The target is a bacterial transposase IS200-like domain-containing protein.

Target sequence: MVTAGTWRKHPIFRVGAPLRMLHDALLVIADKHSWRLEAWAVFPNHYHFVAAAPADAGSLRPFLRELHSRTAIAINHHDHAGNRRVWHNYWDTRLTYQGAYFARLNYVHQNPVKHGVVPVANQYPWCSAAWFEGTAAPALVQTIYGFKTDRVNVRDDF

Starting minibinder: MRRYYRIIYRKLRSLRRAVERQKASSGSDKPSRSLREDIRFFFYFFAGDVDPDDLSRISNISSLTFDELLEILDREIERIERLLQ

Here is the predicted structure of the unmutated complex.
């Protein structure tokens, strides 16, 4: 599971075209690096995702370096902000057993509700919940949405 | 690389359809601010994958008409189509 935040938590990727660009960039660059996204939630000042690594043991660092570089260049160019620092840090956790994995999938899918931006996760366009409900087996959706998230220890003070 | 170029191609086609739809329904000769911002972000994000002359024209997108935008998008679509052959 990966979490990243903007410098000083500033909402640099504002609602509208900036936020859409960040969301689309995550999907495009993950695919380019063969990281299979399984859940994601994207906000003006941070994102979370769960993804499966590529079979050839690809590194997370090249993927996130390209994502952060291209998004920072694009938003700074649009904002006439020169060499403004955009990204702060990212944090990653390897998921080694099914219970931790399912809990974090649910945490990410439901994260827009946790942040209070929508009443139901599938209403947030920059979240995987609508995609997951439309593509996964209904029994799997029910199973994952039943997992408790209260013990998910991730940085989410955004 | 072919998969990456197909992603760019689909996004260019999607942007082109959005420009055409607004042109058909608009009383103005210029796209909405929202559509202009989406196009600008596409070119800034993919700056290494687009023609530098087109990127330069897009940097001043507020001065471009629907027809000028379609011309730029058609040039970039044709470039990607040649790369995918």
């Amino acid at each position: 599971m990966v979490t990243a935040g903007t410098w000083r938590k500033h909402p640099i990727f504002r609602v509208g075209a900036p936020l859409r660009m960040l969301h689309d960039a995550l999907l495009v660059i993950a695919d380019k690096h063969s990281w299979r996204l399984e859940a994601w939630a994207v906000f003006p000042n941070h994102y979370h995702f769960v993804a499966a690594a590529p079979a050839d043991a690809g590194s997370l660092r090249p993927f996130l370096r390209e994502l952060h570089s291209r998004t920072a260049i694009a938003i700074n160019h649009h904002d006439h902000a020169g060499n403004r620092r955009v990204w702060h840090n990212y944090w990653d956790t390897r998921l080694t057993y099914q219970g931790a994995y399912f809990a974090r999938l649910n945490y990410v899918h439901q994260n827009p509700v946790k942040h209070g931006v929508v009443p139901v996760a599938n209403q947030y366009p920059w979240c995987s919940a609508a995609w997951f409900e439309g593509t996964a087996a209904p029994a799997l959706v029910q199973t994952i949405y039943g997992f408790k998230t209260d013990r998910v220890n991730v940085r989410d003070d955004f | 690389m072919r998969r990456y170029y197909r992603i760019i191609y689909r996004k260019l086609r999607s942007l082109r359809r959005a420009v055409e739809r607004q042109k058909a329904s608009s009383g103005s000769d210029k796209p909405s601010r929202s559509l202009r911002e989406d196009i600008r972000f596409f070119f800034y994000f993919f700056a290494g994958d687009v023609d530098p002359d087109d990127l330069s024209r897009i940097s001043n997108i507020s001065s471009l008409t629907f027809d000028e935008l379609l011309e730029i998008l058609d040039r970039e679509i044709e470039r990607i189509e040649r790369l995918l052959q």

Every structure and outcome here is a computed prediction, and none has been measured.

The first design makes the mutation K11M in the binder's first helix, and it is predicted to be helpful. Lys11 forms a salt bridge with the target's Asp24, whereas methionine only grazes Asp24 and Val28. The contacts alone don't explain the gain, though an uncharged chain may sit more comfortably beside the greasy valine. Met11 is carried forward.

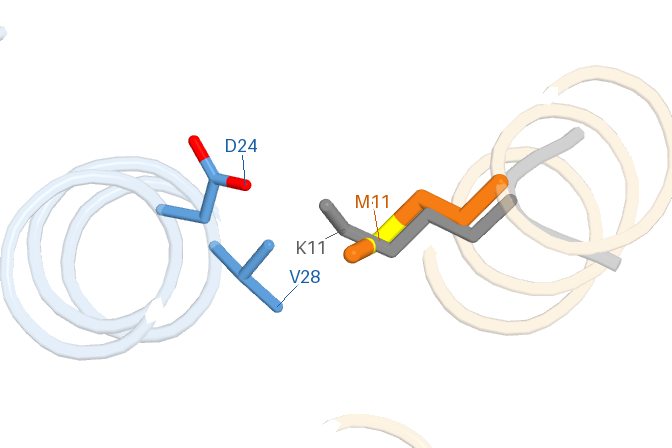
K11M beside the target's Asp24 and Val28, with the old side chain in gray, the new one in orange and target residues in blue. These views use one predicted model apiece and draw its polar contacts as dashes; a bond that most other predictions lack is treated as absent in the text.

Next comes S34E+R40Y in the second helix, a pair also predicted to be helpful. Ser34 has no lasting contact, but glutamate reaches the target's Arg20 and forms a salt bridge. Where Arg40 only brushes the target's His78, tyrosine rests against it, while the binder's Tyr44 loses touch with that histidine. Either mutation could be responsible, and both join the best design so far.

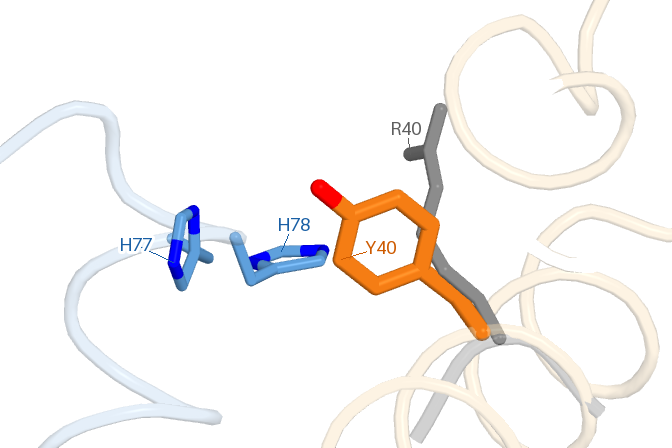
R40Y with the target's His77 and His78.

D38Q is predicted to be harmless, with no gain either. The binder's Asp38 lies against the target's Arg20 and pairs with its charge. Neutral glutamine keeps the touch but loses the salt bridge, and the binder's Glu34 loses its own bridge too. These charge pairs appear to be dispensable. Asp38 stays.

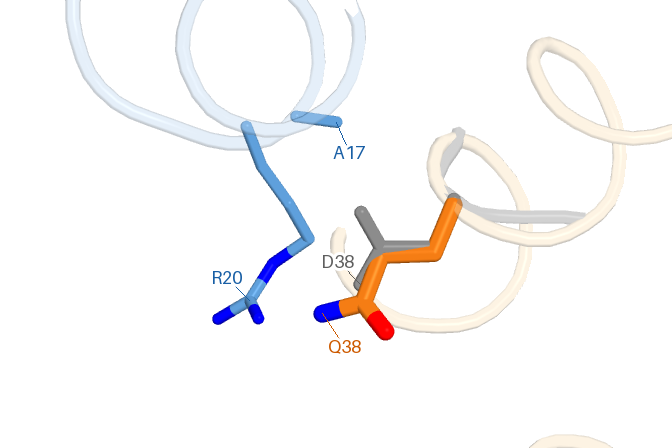
D38Q with the target's Ala17 and Arg20.

With E34Y, the prediction is that the change is harmful. Tyrosine trades the salt bridge to the target's Arg20 for a hydrogen bond and leans against the target's Gly16 and Ala17. Since the previous design sheds the same bridge at no cost, the trouble may lie in fitting a bulky ring here. Glu34 is kept.

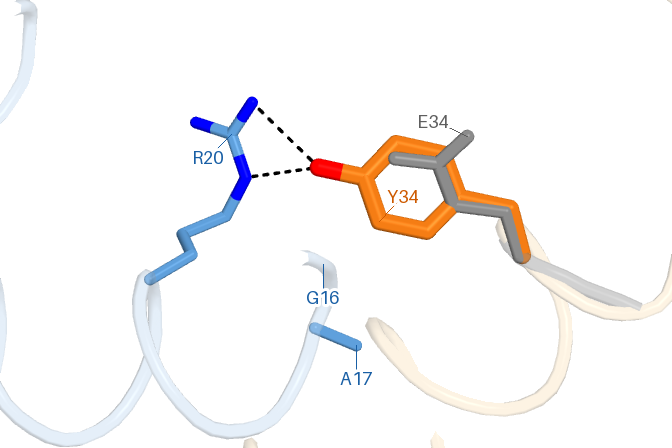
E34Y with the target's Gly16, Ala17 and Arg20.

M11E is predicted to be very harmful. Methionine's light touch on the target's Asp24 and Val28 disappears, and glutamate finds no steady partner. A plausible cause is the negative charge brought near Asp24, which would explain why both lysine and methionine do better. Met11 remains.

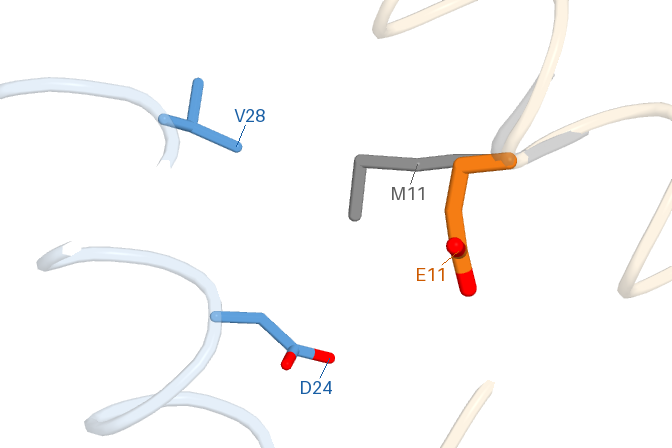
M11E with the target's Asp24 and Val28.

Proline enters the second helix with D38P, which is predicted to be harmful. Position 38 leaves the target's Arg20 for Ala17, which the binder's Glu37 now touches too. The binder's Glu34 loses its salt bridge, and its Tyr4 comes away from the target's Val28. Glutamine is tolerated here, so the likelier problem is that proline, lacking a backbone NH, distorts the helix. The mutation is dropped.

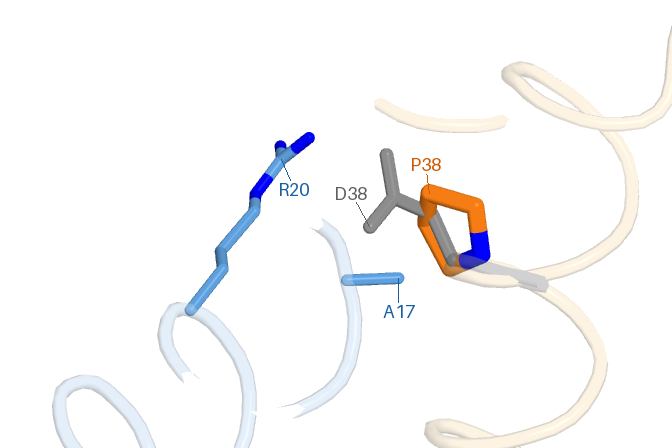
D38P with the target's Ala17 and Arg20.

Y4D+F45V changes both of the first two helices and is predicted to be harmful. The binder's Tyr4 lies against the target's Val28 and Lys32 and hydrogen-bonds to Arg70, while aspartate gives this up and puts a like charge near the target's Asp31. The binder's Phe45 spans the target's Ala25, Ile29, Arg70 and Thr71. The shorter valine keeps the backbone hydrogen bond to Arg70 but otherwise rests only on Met21.

Neighboring contacts shift too, with the binder's Ile7 leaving the target's Val28 and its Tyr44 leaving the target's Ala74. Repulsion and lost packing could both contribute, and neither mutation is kept.

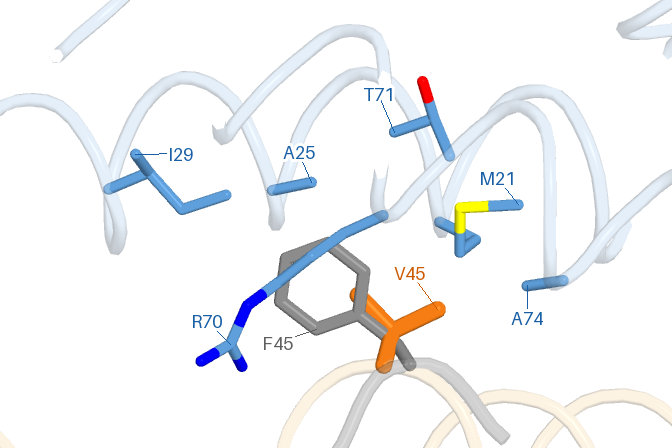
F45V with the target's Met21, Ala25, Ile29, Arg70, Thr71 and Ala74.

F41L, in the second helix, is predicted to be helpful. Leucine occupies the same largely hydrophobic pocket as phenylalanine, lined by the target's Ala17, Pro18, Met21, Ala74, Ile75 and His78. What changes is nearby: the binder's Glu37 now meets His78, and its Tyr40 hydrogen-bonds to the backbone of the target's His77. The smaller side chain may let the helix settle more closely. Leu41 becomes part of the best design so far.

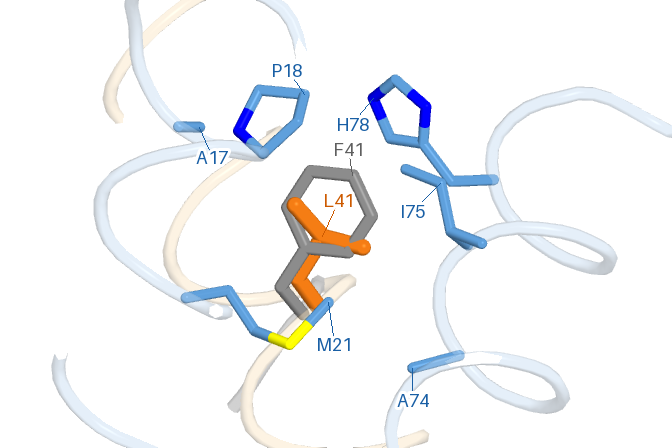
F41L among the target's Ala17, Pro18, Met21, Ala74, Ile75 and His78.

Back in the first helix, R3K+I7M is predicted to be harmful. Lysine keeps arginine's contact and salt bridge with the target's Asp31, and methionine touches the target's Val28 and Asp31 just as isoleucine does. The contacts offer no explanation, and the cost can't be assigned to either mutation. Arg3 and Ile7 stay.

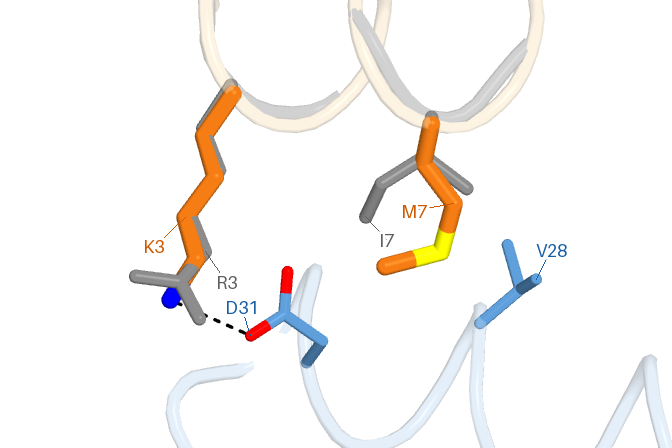
R3K+I7M with the target's Val28 and Asp31.

The prediction for F46L is that it is harmful. The binder's Phe46 covers the target's Val28, but leucine loses that contact and only skims Arg70. The binder's Met11 and Phe45 both pick up Val28, with Phe45 also gaining the target's Met21 and leaving Thr71. This rearrangement seems a poor substitute for the ring's reach, and Phe46 is retained.

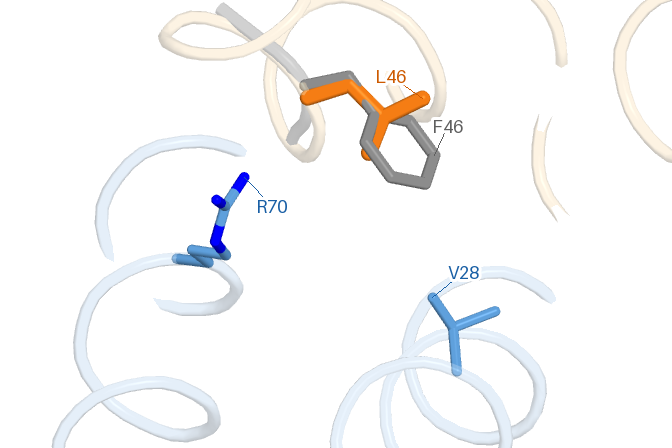
F46L with the target's Val28 and Arg70.

Y44R is predicted to be harmless. Arginine lies along the target's Ala74 and His77, as tyrosine does, which suggests that a long side chain can cover this surface without being aromatic. With nothing gained, the best design so far keeps Tyr44.

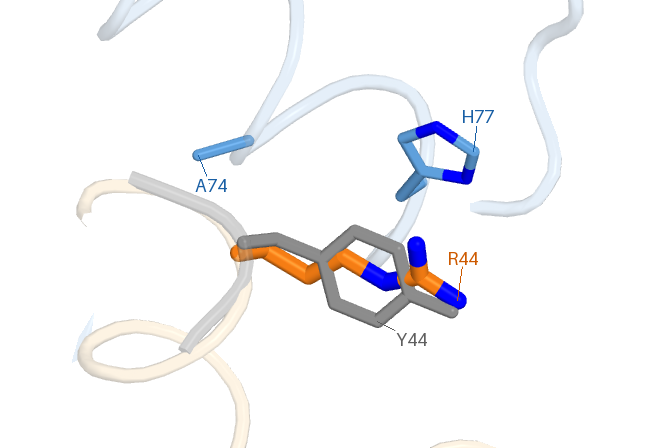
Y44R with the target's Ala74 and His77.

E76T, in the binder's fourth helix, is predicted to be very harmful. Neither glutamate nor threonine makes steady contact with the target, so the interface doesn't account for it. Threonine branches close to the backbone and favors helices less, so it may unsettle the binder's own fold. Glu76 stays.

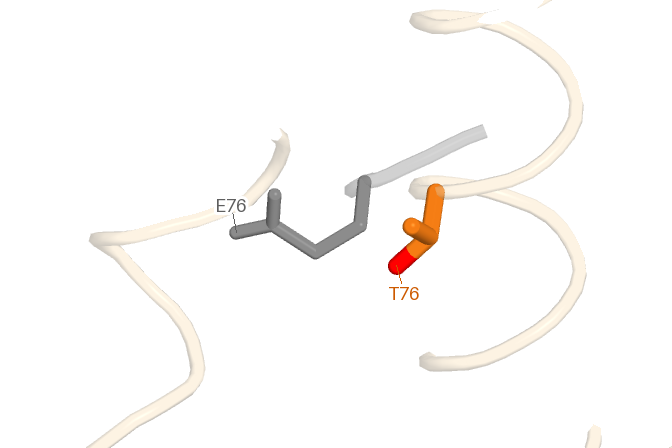
E76T, with no target residue close enough to be drawn.

Swapping leucine for its isomer in L41I is predicted to be harmful. Isoleucine still touches the target's Ala17, Met21, Ala74 and His78 but misses Pro18 and Ile75. Elsewhere, the binder's Phe45 gains Met21 and its Glu34 loses the bridge to the target's Arg20. Shape seems to matter here: leucine reaches the whole pocket with less bulk than phenylalanine, while isoleucine's earlier branch falls short. Leu41 is kept.

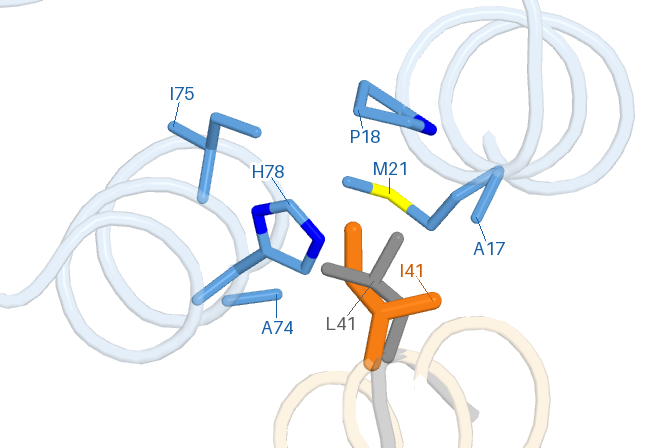
L41I among the target's Ala17, Pro18, Met21, Ala74, Ile75 and His78.

Y44L+F45D is predicted to be severely harmful. The binder no longer takes up a reliable position on the target, so new contacts can't be read. Beforehand, its Tyr44 covers the target's Ala74 and His77, and its Phe45 sits against Ala25, Ile29, Arg70 and Thr71. Forcing aspartate into that mostly nonpolar site is a likely cause, although the leucine may share the blame. Both are discarded.

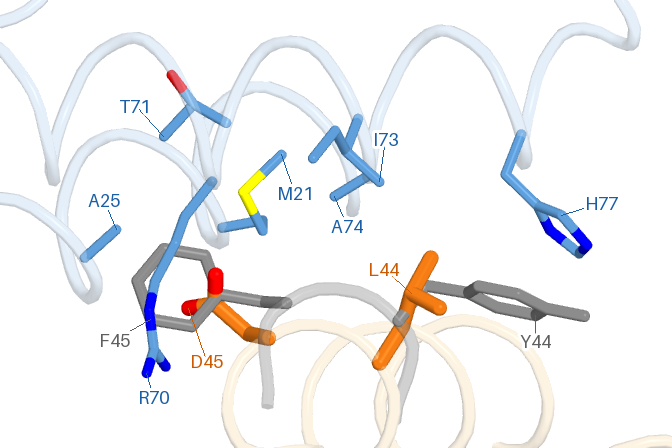
Y44L+F45D with the target's Met21, Ala25, Arg70, Thr71, Ile73, Ala74 and His77.

For I7K, the change is predicted to be harmless. Lysine keeps isoleucine's contacts with the target's Val28 and Asp31, presumably through the hydrocarbon stretch of its side chain, and the binder's Met11 closes in on Val28. No salt bridge to Asp31 appears from the new lysine, and Ile7 is retained.

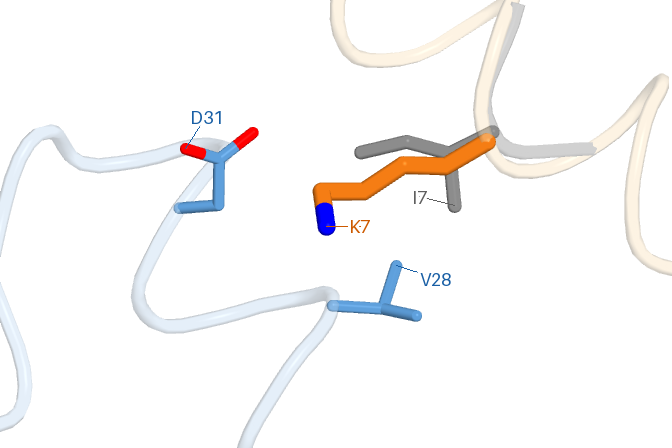
I7K with the target's Val28 and Asp31.

F45L is predicted to be harmless as well. Leucine keeps the target's Ala25, Arg70 and Thr71, along with the backbone hydrogen bond to Arg70, and exchanges Ile29 for Met21. The binder's Met11 gains contact with the target's Val28, and its Glu37 hydrogen-bonds to the target's His78. A sizable hydrophobic side chain appears sufficient, which fits the poorer designs containing valine or aspartate here, though each of those has a second mutation. Phe45 stays.

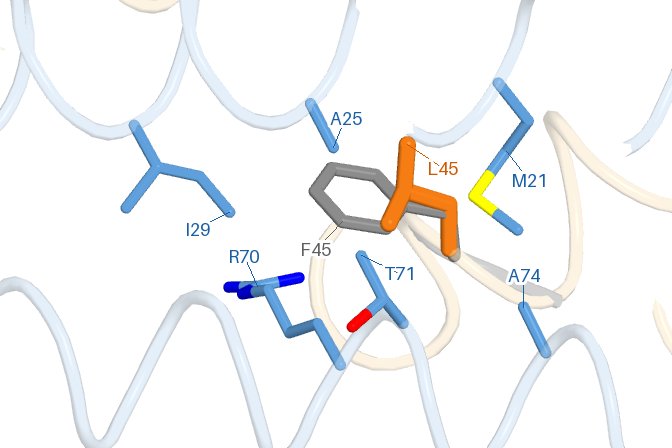
F45L with the target's Met21, Ala25, Ile29, Arg70, Thr71 and Ala74.

Lengthening an acid with D38E is predicted to be harmless. Glutamate preserves the salt bridge to the target's Arg20 and adds a contact with Ala17, while the binder's Glu34 loses its bridge to that arginine. The changes may simply offset each other, and Asp38 remains.

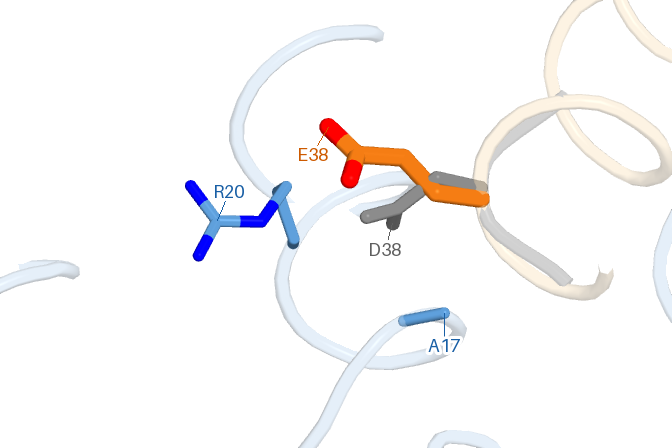
D38E with the target's Ala17 and Arg20.

E37D+D38N is predicted to be harmless, leaving things about level. Aspartate keeps Glu37's contact with the target's His78 and adds a hydrogen bond. Asparagine gives up Asp38's salt bridge to the target's Arg20 and touches Ala17. The binder's Glu34 bridge goes too, its Ile7 leaves the target's Val28, and its Phe45 gains the target's Met21. As with D38Q, pairing with Arg20 looks optional. Neither mutation is adopted.

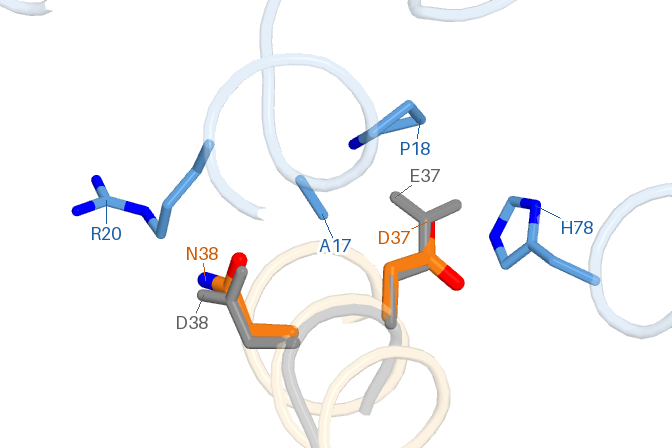
E37D+D38N with the target's Ala17, Pro18, Arg20 and His78.

The best design overall carries K11M+S34E+R40Y+F41L. It is predicted to be far better than the starting design, and its interface is modelled with confidence.

Final minibinder: MRRYYRIIYRMLRSLRRAVERQKASSGSDKPSRELREDIYLFFYFFAGDVDPDDLSRISNISSLTFDELLEILDREIERIERLLQ

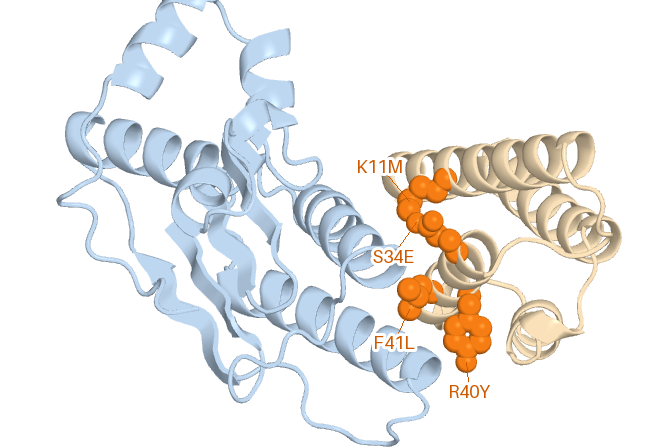
The final complex, with the target in pale blue, the binder in pale orange and the side chains that differ from the start as orange spheres.

For this target, the predictions favor a hydrophobic center presented by the binder's second helix. Position 41 does best with leucine, ahead of phenylalanine and isoleucine, in the pocket around the target's Met21, Ala74 and Ile75. Position 45 takes phenylalanine or leucine near the target's Ala25 and Thr71, and position 46 prefers phenylalanine against the target's Val28. Beside them, the binder's Tyr40 covers the target's His77 and His78, and position 44 accepts tyrosine or arginine along Ala74 and His77.

From the first helix, the favored design has Tyr4 and Ile7 over the target's Val28, with lysine an acceptable substitute at 7 and methionine the best residue tried at 11. Charges complement the target around the edge: the binder's Arg3 meets Asp31, its Glu34 and Asp38 meet Arg20, and its Asp49 meets Arg70. The Arg20 bridges can be lost at little predicted cost, while Asp49 is untested.

The predictions argue against an acid at binder position 11 and, less certainly because they come from paired mutations, against acids at 4 and 45, valine at 45 and the combination R3K+I7M. They also disfavor tyrosine at 34, proline at 38 and threonine at 76, the last a sign that residues away from the target can matter as much as those touching it.